Reading the interface of a minibinder for a pyridoxamine 5'-phosphate oxidase family protein

The surface this binder covers is a patch of largely nonpolar strands, bordered by loops and a short stretch of helix. It belongs to a pyridoxamine 5'-phosphate oxidase family protein from Micrococcaceae. The binder, 67 residues long, lays two helices and their connecting loop across it. All structures and binding changes described here come from computation, not from experiment.

Target sequence: MSVEITDHMAKVLDEQLAFIATSSSDGAPNIGPKGSIGVLDDTALIYDETTGGQTLDNIQEGSQIVIAVVDRQWKNGYRFTGRAEILDAGDIFDQRVAARKARGKTPQICSVLIHLDDISTFRPV

Starting binder: MSRRRRRRRRRREAFAIAEEAYRRLLQKFPSAFRKKGELTEEELEEFGRAADREVKRLTREARRARR

Modelled complex:
Amino acid sequence: MSVEITDHMAKVLDEQLAFIATSSSDGAPNIGPKGSIGVLDDTALIYDETTGGQTLDNIQEGSQIVIAVVDRQWKNGYRFTGRAEILDAGDIFDQRVAARKARGKTPQICSVLIHLDDISTFRPV
Amino acid sequence: MSRRRRRRRRRREAFAIAEEAYRRLLQKFPSAFRKKGELTEEELEEFGRAADREVKRLTREARRARR
Repeated sequence: MSVEITDHMAKVLDEQLAFIATSSSDGAPNIGPKGSIGVLDDTALIYDETTGGQTLDNIQEGSQIVIAVVDRQWKNGYRFTGRAEILDAGDIFDQRVAARKARGKTPQICSVLIHLDDISTFRPV
Repeated sequence: MSRRRRRRRRRREAFAIAEEAYRRLLQKFPSAFRKKGELTEEELEEFGRAADREVKRLTREARRARR
């Protein structure tokens, strides 16, 4: 089954705060919110890394990425699993630097492109 | 158990813990359901700290359950 982001998934990602889960090479769990998570295309998500904390450290150590988001009443929820590509130069990175500058913000450390491997439902208990 | 097999198991457990931490965060903080454009930087930092606390708690619980 091919991985493809639907219109509803894109709508939920646009409206709601998503969280990114990663793991260190030794299996230490980490999860945190990322306000800039969004759709790049039908098979990829992207976010801007501004803090350089544990999430980025884990990505640099080769962690997969799991992104979770739910709609307002958790009628629908989605889990996106993928592989990270760090962007610290080039057209996509520059476009996002410019977008941040337009909002009065400094450049991100990097942008992280998530090549999706799986999308599944994220249900309440 | 080999070193590689132990590492893969720890990684699977890590994502399970992270997902459960997110579920508990949603239960404790209804404001996590607000539109993301309505959240301040301070609120985002608070959710990050709360997520860290949940991960630590769940990690301790998981270790105790395995003993």

Each trial makes one or two swaps in the parent sequence, meaning the best binder so far. The swapped residues always belong to the binder.

What happens with valine in place of Tyr22, on the first helix? Predicted affinity is lower. Tyrosine rests against the target's Phe19, Ile31, Ala68 and Phe122. Valine keeps all but Ala68, while the binder's Leu26 loses the target's Trp74. A short side chain that branches next to the backbone probably fills this nonpolar site less well, and it is also less suited to a helix.

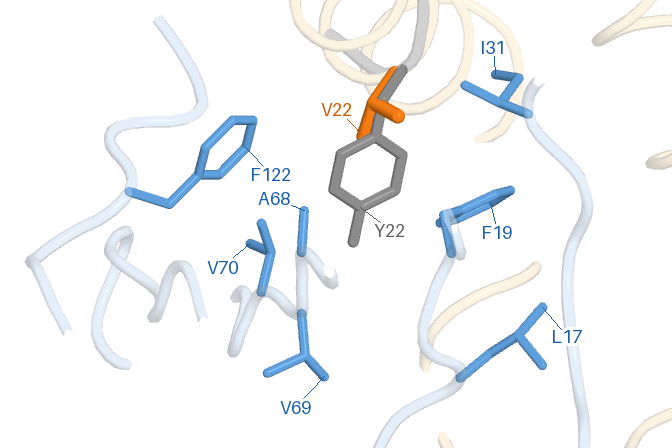
Valine (orange) in place of Tyr22 (gray), with target residues including Phe19, Ile31, Ala68 and Phe122 in blue. Only one of the repeated predictions is pictured each time, with dashes for its possible hydrogen bonds; the description keeps to bonds found in a majority of the models.

How does the second helix take glutamine in place of Glu41 together with lysine in place of Ala51? The pair lowers predicted affinity. Glutamine gives up a salt bridge to the target's Lys105. Lysine touches the target's Ile31, as alanine does, but brings a charge to a nonpolar spot. Either swap could be responsible.

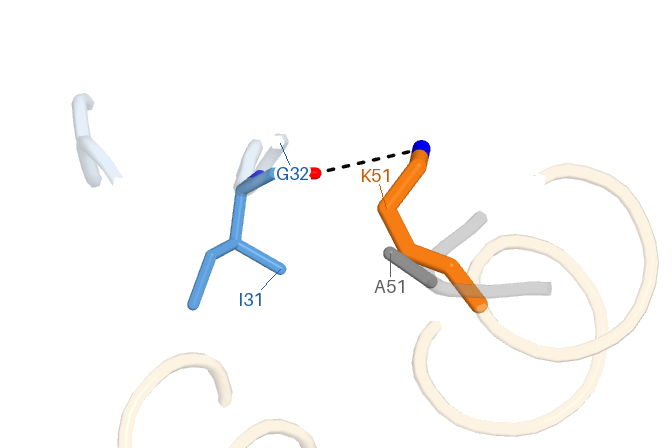
Lysine in place of Ala51, beside the target's Ile31 and Gly32.

Does glutamate in place of Gln27 make a difference? Predicted affinity is about the same, and the swap is not kept. This first-helix glutamine only grazes the target's Val125, and glutamate finds no lasting partner, so the new charge seems to have little to act on.

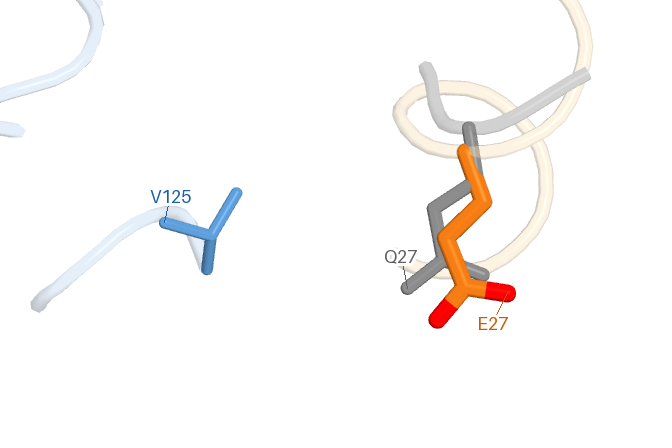
Glutamate in place of Gln27, with the target's Val125.

What about tyrosine in place of Glu19, on the same helix? Predicted affinity hardly moves, so the parent sequence stays. Glutamate forms a salt bridge with the target's Arg79 and lies against its Phe122. Tyrosine touches both and hydrogen-bonds to the arginine, apparently an even trade for the charge pair.

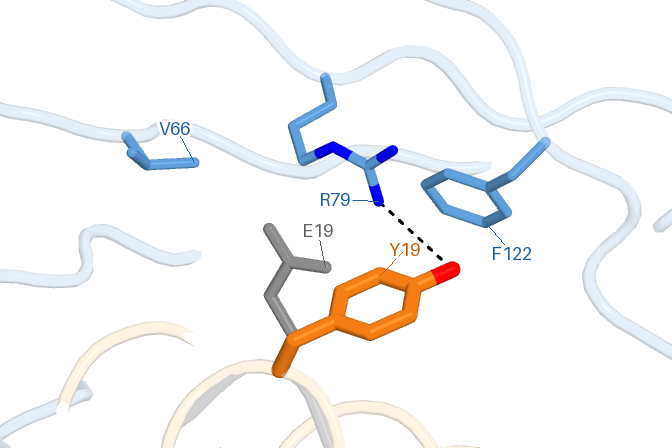
Tyrosine in place of Glu19, near the target's Val66, Arg79 and Phe122.

What does asparagine in place of Gly48 do on the second helix? It leaves predicted affinity essentially unchanged and is not adopted. Glycine scarcely reaches the target's Pro33, whereas asparagine settles against it. Contacts along the binder's loop are both gained and lost, and the new amide makes no hydrogen bond to the target, which may be why it adds little.

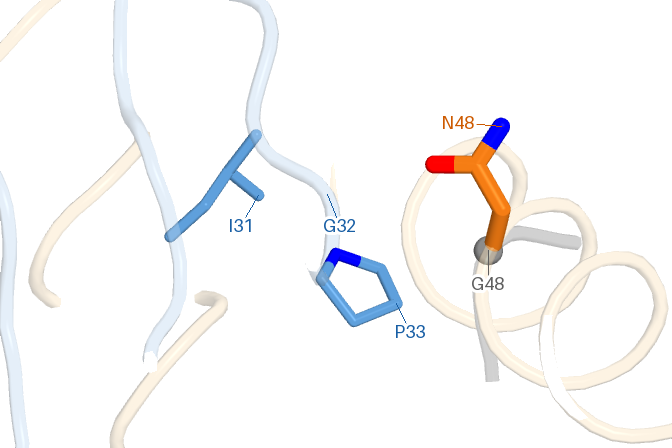
Asparagine in place of Gly48, beside the target's Ile31, Gly32 and Pro33.

How does the binder fare with tyrosine in place of Phe15 and phenylalanine in place of Gly48? Predicted affinity is far lower. On the first helix, Phe15 sits among the target's Ala21, Thr22, Ser23, Gln64 and Val66. Tyrosine loses the alanine contact, although it hydrogen-bonds to the target's Ser63 and Gln64 backbone. The new Phe48 meets the target's Pro33. The hydroxyl may displace a well-seated ring, or position 48 may be too tight for an aromatic group; this trial cannot separate the two.

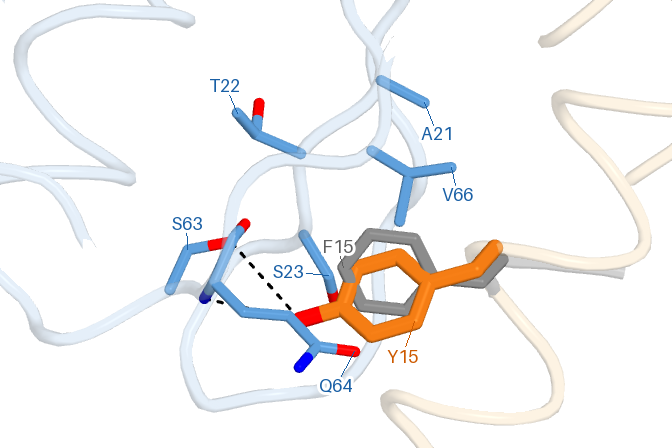
Tyrosine in place of Phe15, among target residues including Ala21, Ser63, Gln64 and Val66.

What follows from asparagine in place of Arg11 and histidine in place of Ala18, both on the first helix? The result is a much lower predicted affinity. Position 11 only skims the target with either residue. Ala18 touches the target's Ile31, while histidine also reaches its Ala21, Thr22, Pro29 and Asn30, hydrogen-bonding to the Asn30 backbone. Wedging a polar ring into a methyl group's space may cost more than those contacts return, though the histidine is not tested alone.

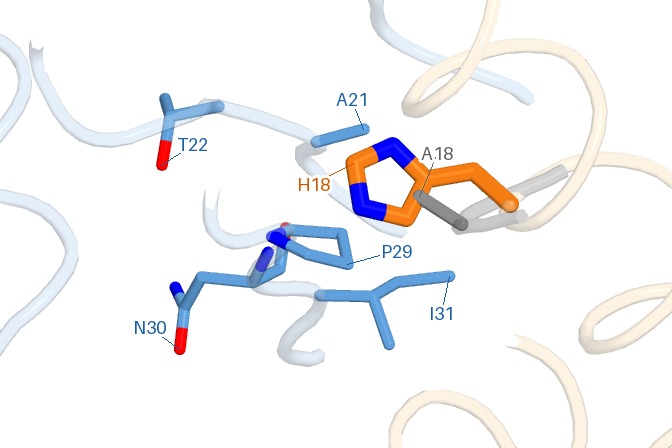
Histidine in place of Ala18, with the target's Ala21, Thr22, Pro29, Asn30 and Ile31.

And glutamine in place of Gly48? Predicted affinity is higher, and this design becomes the parent sequence. Where glycine merely brushes the target's Pro33, glutamine hydrogen-bonds to the backbone of the target's Ile31. Among other shifts, the binder's Arg23 gains a hydrogen bond to the target's Pro124 backbone. Glutamine is one carbon longer than asparagine, which plausibly lets its amide reach a partner the shorter side chain misses.

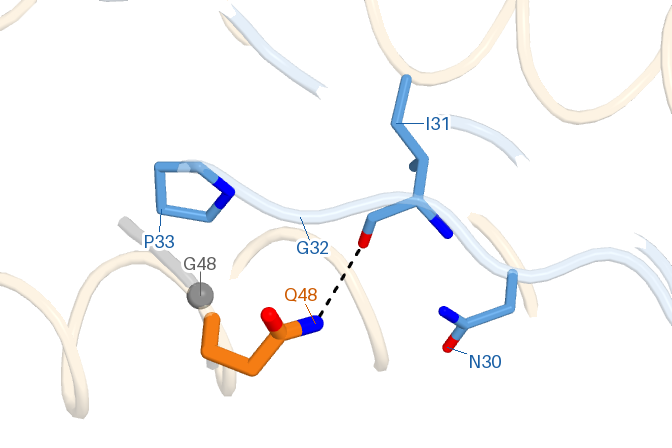
Glutamine in place of Gly48, alongside the target's Asn30, Ile31, Gly32 and Pro33.

What is the effect of valine in place of Ala14, on the first helix? Predicted affinity falls far below that of the new parent sequence. Both residues lie against Gly27 and Pro29 in a target loop, so the contacts do not explain the drop. Valine's branch may crowd a close approach or weaken the helix.

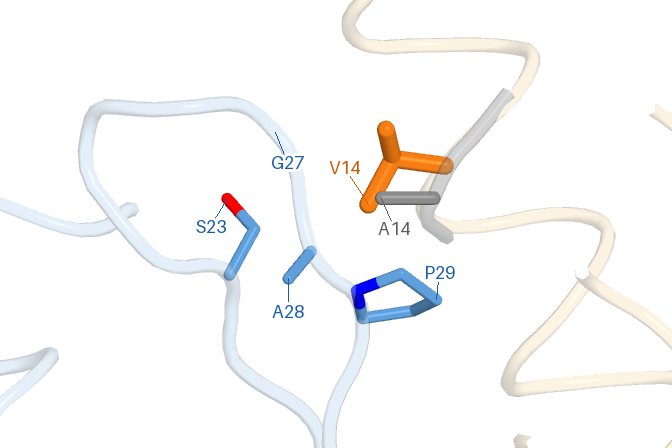
Valine in place of Ala14, near the target's Gly27, Ala28 and Pro29.

How do methionine in place of Phe15 and glycine in place of Thr59 work out? Together they give a lower predicted affinity. Methionine holds the target's Ala21, Thr22 and Val66 but lets go of its Ser23 and Gln64. Glycine loses threonine's faint touch on the target's Pro29 and may loosen the second helix. Both could contribute.

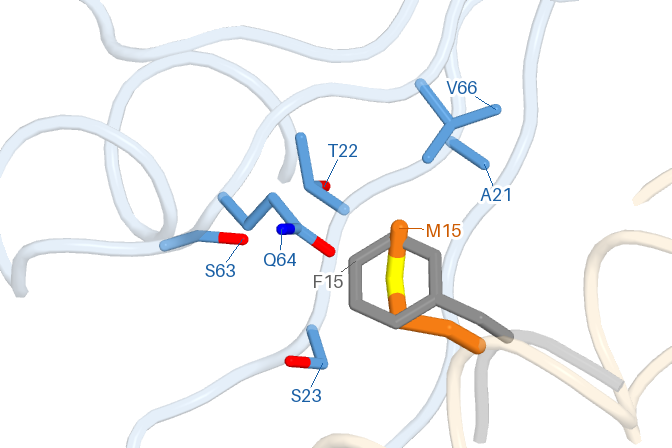
Methionine in place of Phe15, with target residues including Ala21, Thr22, Ser23, Gln64 and Val66.

What does leucine in place of Phe15 do by itself? Predicted affinity is lower here too. Like methionine, leucine keeps the target's Ala21, Thr22 and Val66 and loses its Ser23 and Gln64; the binder's Arg23 also loses its hydrogen bond to the target's Pro124. Being nonpolar seems insufficient here, where a broad, flat ring can span the site.

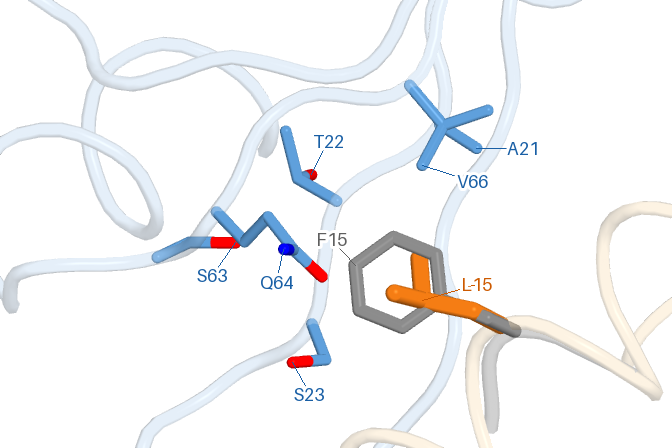
Leucine in place of Phe15, shown with the target's Ala21, Thr22, Ser23, Ser63, Gln64 and Val66.

Where do methionine in place of Ile17 and tryptophan in place of Leu25 leave the design? With these first-helix swaps, predicted affinity is far lower. Methionine retains isoleucine's contact with the target's Pro29. Leucine lightly touches the target's Phe19, whereas tryptophan makes no stable contact, and a backbone hydrogen bond between the binder's Phe33 and the target's Leu17 disappears. These modest changes leave the size of the loss unexplained, though tryptophan may be hard to accommodate.

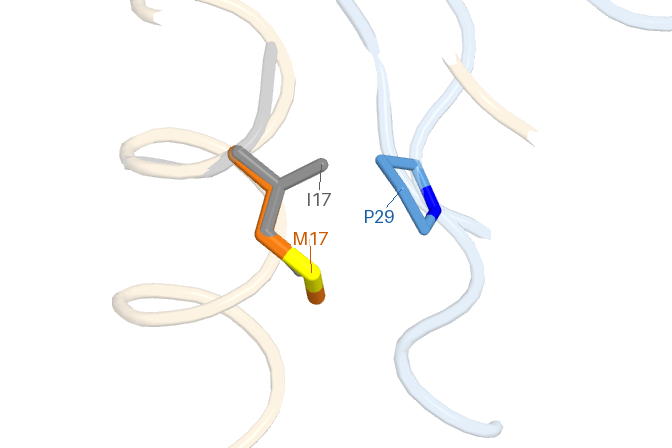
Methionine in place of Ile17, next to the target's Pro29.

What if the binder's loop carries lysine in place of Phe33 and tyrosine in place of Arg34? Predicted affinity holds roughly steady, and neither swap is kept. Lysine gives up phenylalanine's contact with the target's Phe19 and backbone hydrogen bond with its Leu17. Tyrosine takes over both and touches the target's Trp74, while dropping arginine's contacts with the target's Arg72. One aromatic residue appears to stand in for the other.

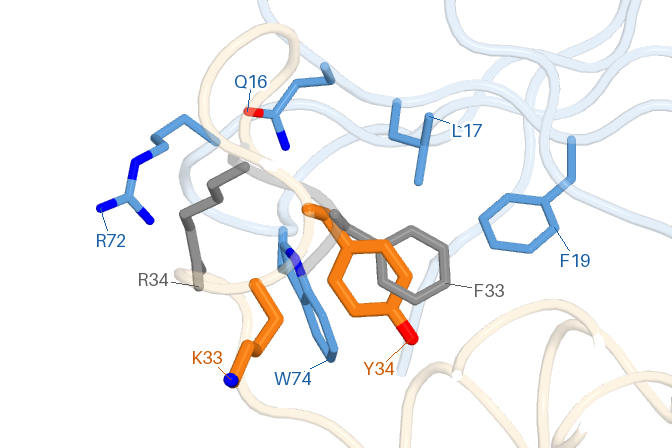
Lysine in place of Phe33 and tyrosine in place of Arg34, near the target's Leu17, Phe19, Arg72 and Trp74.

What comes of leucine in place of Tyr22 with histidine in place of Leu39? Predicted affinity is higher, and both swaps join Gln48 in the parent sequence. Leu22 keeps the target's Phe19, Ile31 and Phe122 while releasing its Ala68 and Val70. In the loop, His39 rests against the target's Leu17, which leucine only grazes. The binder's Ala18 also gains contact with the target's Ile31, and the binder's Glu19 with the target's Arg79 and Phe122. Leucine, longer and more helix-friendly than valine, may seat the first helix better, but neither swap can be credited alone.

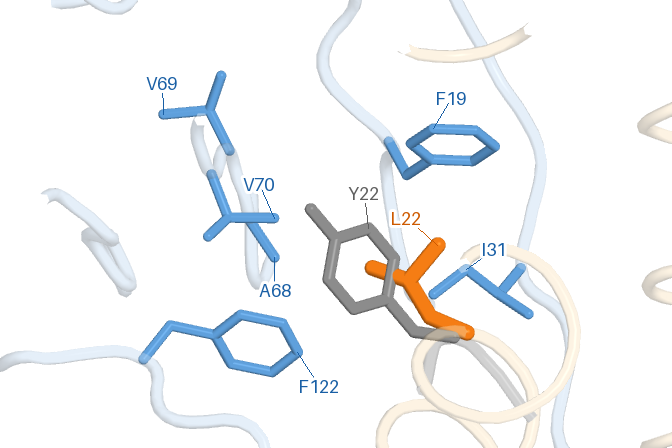
Leucine in place of Tyr22, among target residues including Phe19, Ile31, Ala68, Val70 and Phe122.

How does leucine in place of Ala51 compare? There is no appreciable change in predicted affinity, so alanine stays. Leucine keeps the contact with the target's Ile31 and adds its Phe19 and Gly32, but the binder's Gln48 comes off the target's Pro33. The gains and losses may cancel.

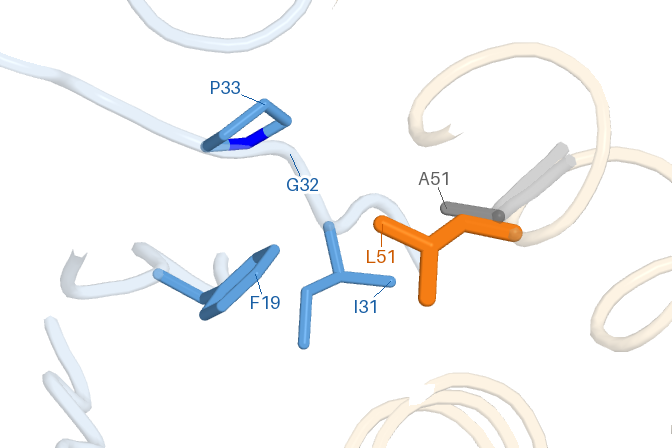
Leucine in place of Ala51, with the target's Phe19, Ile31, Gly32 and Pro33.

What happens with tryptophan in place of His39 and methionine in place of Phe47? Predicted affinity is about level with the parent sequence, which is retained. Tryptophan lies against the target's Leu17 as histidine does. On the second helix, methionine keeps the target's Pro33 and exchanges its Leu17 for its Phe19. The binder's Arg23 and Leu26 lose the target's Trp74, yet overall the nonpolar cover seems comparable.

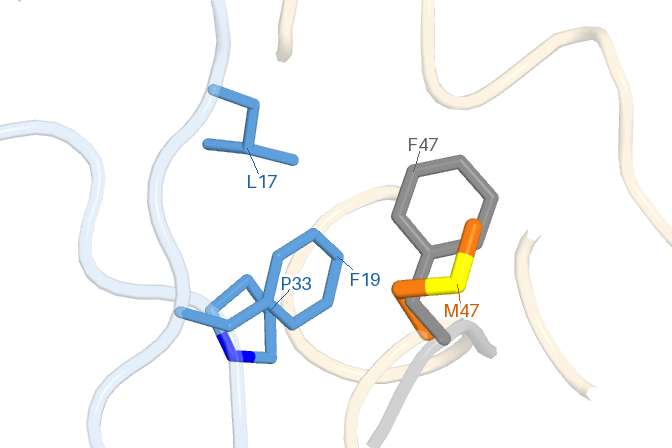
Methionine in place of Phe47, near the target's Leu17, Phe19 and Pro33.

How does the loop respond to leucine in place of Phe33 and proline in place of Lys35? Predicted affinity is much the same, and the swaps are not carried forward. Leucine keeps the target's Val70 and Arg72 but loses its Asp71, while position 35 only skims the target's Glu15 with either residue. This stretch appears tolerant of different side chains.

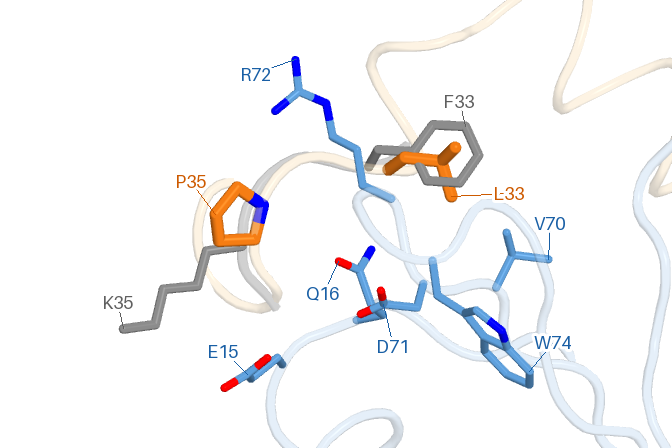
Leucine in place of Phe33 and proline in place of Lys35, with target residues including Glu15, Val70, Asp71 and Arg72.

The best design overall has leucine in place of Tyr22, histidine in place of Leu39 and glutamine in place of Gly48. Its predicted affinity is higher than the starting binder's, and its interface is modelled with confidence.

Final binder: MSRRRRRRRRRREAFAIAEEALRRLLQKFPSAFRKKGEHTEEELEEFQRAADREVKRLTREARRARR

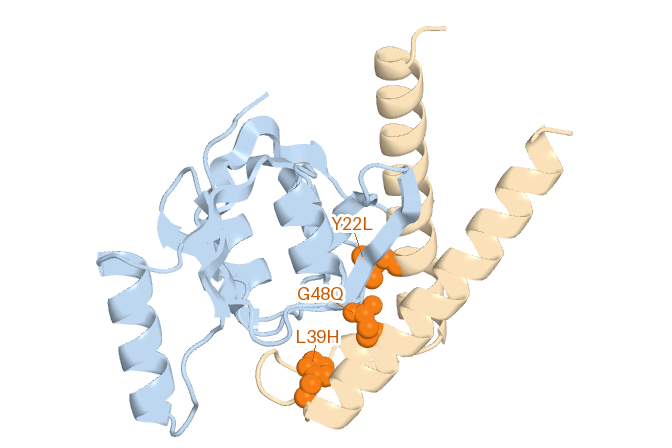
The whole final complex, with the target pale blue, the binder pale orange and the side chains that differ from the start as orange spheres.

The predictions favor a first helix whose side chains match the target in size. Phenylalanine at binder position 15 spans the site around the target's Ala21, Ser23, Gln64 and Val66. Alanines at 14 and 18 suit the close approach to the target's Pro29 and Ile31, and leucine at 22, tested together with histidine at 39, covers the target's Phe19, Ile31 and Phe122. Position 19 can partner the target's Arg79 through either glutamate or tyrosine.

On the second helix, they favor glutamine at 48, long enough to hydrogen-bond to the target's Ile31 backbone, with nonpolar neighbors over the target's Leu17 and Pro33. The binder's Arg23 and Lys36 also hydrogen-bond to target backbone, though no trial varies them. Binder positions 27 and 33 to 35 look more forgiving, and 51 accepts leucine.

The predictions argue against valine at 14 or 22 and leucine at 15. Paired swaps also cast suspicion on tyrosine or methionine at 15, bulky rings at 18, 25 or 48, a charge at 51 and loss of the Glu41 salt bridge. On this surface, extra contacts alone do not ensure a higher predicted affinity.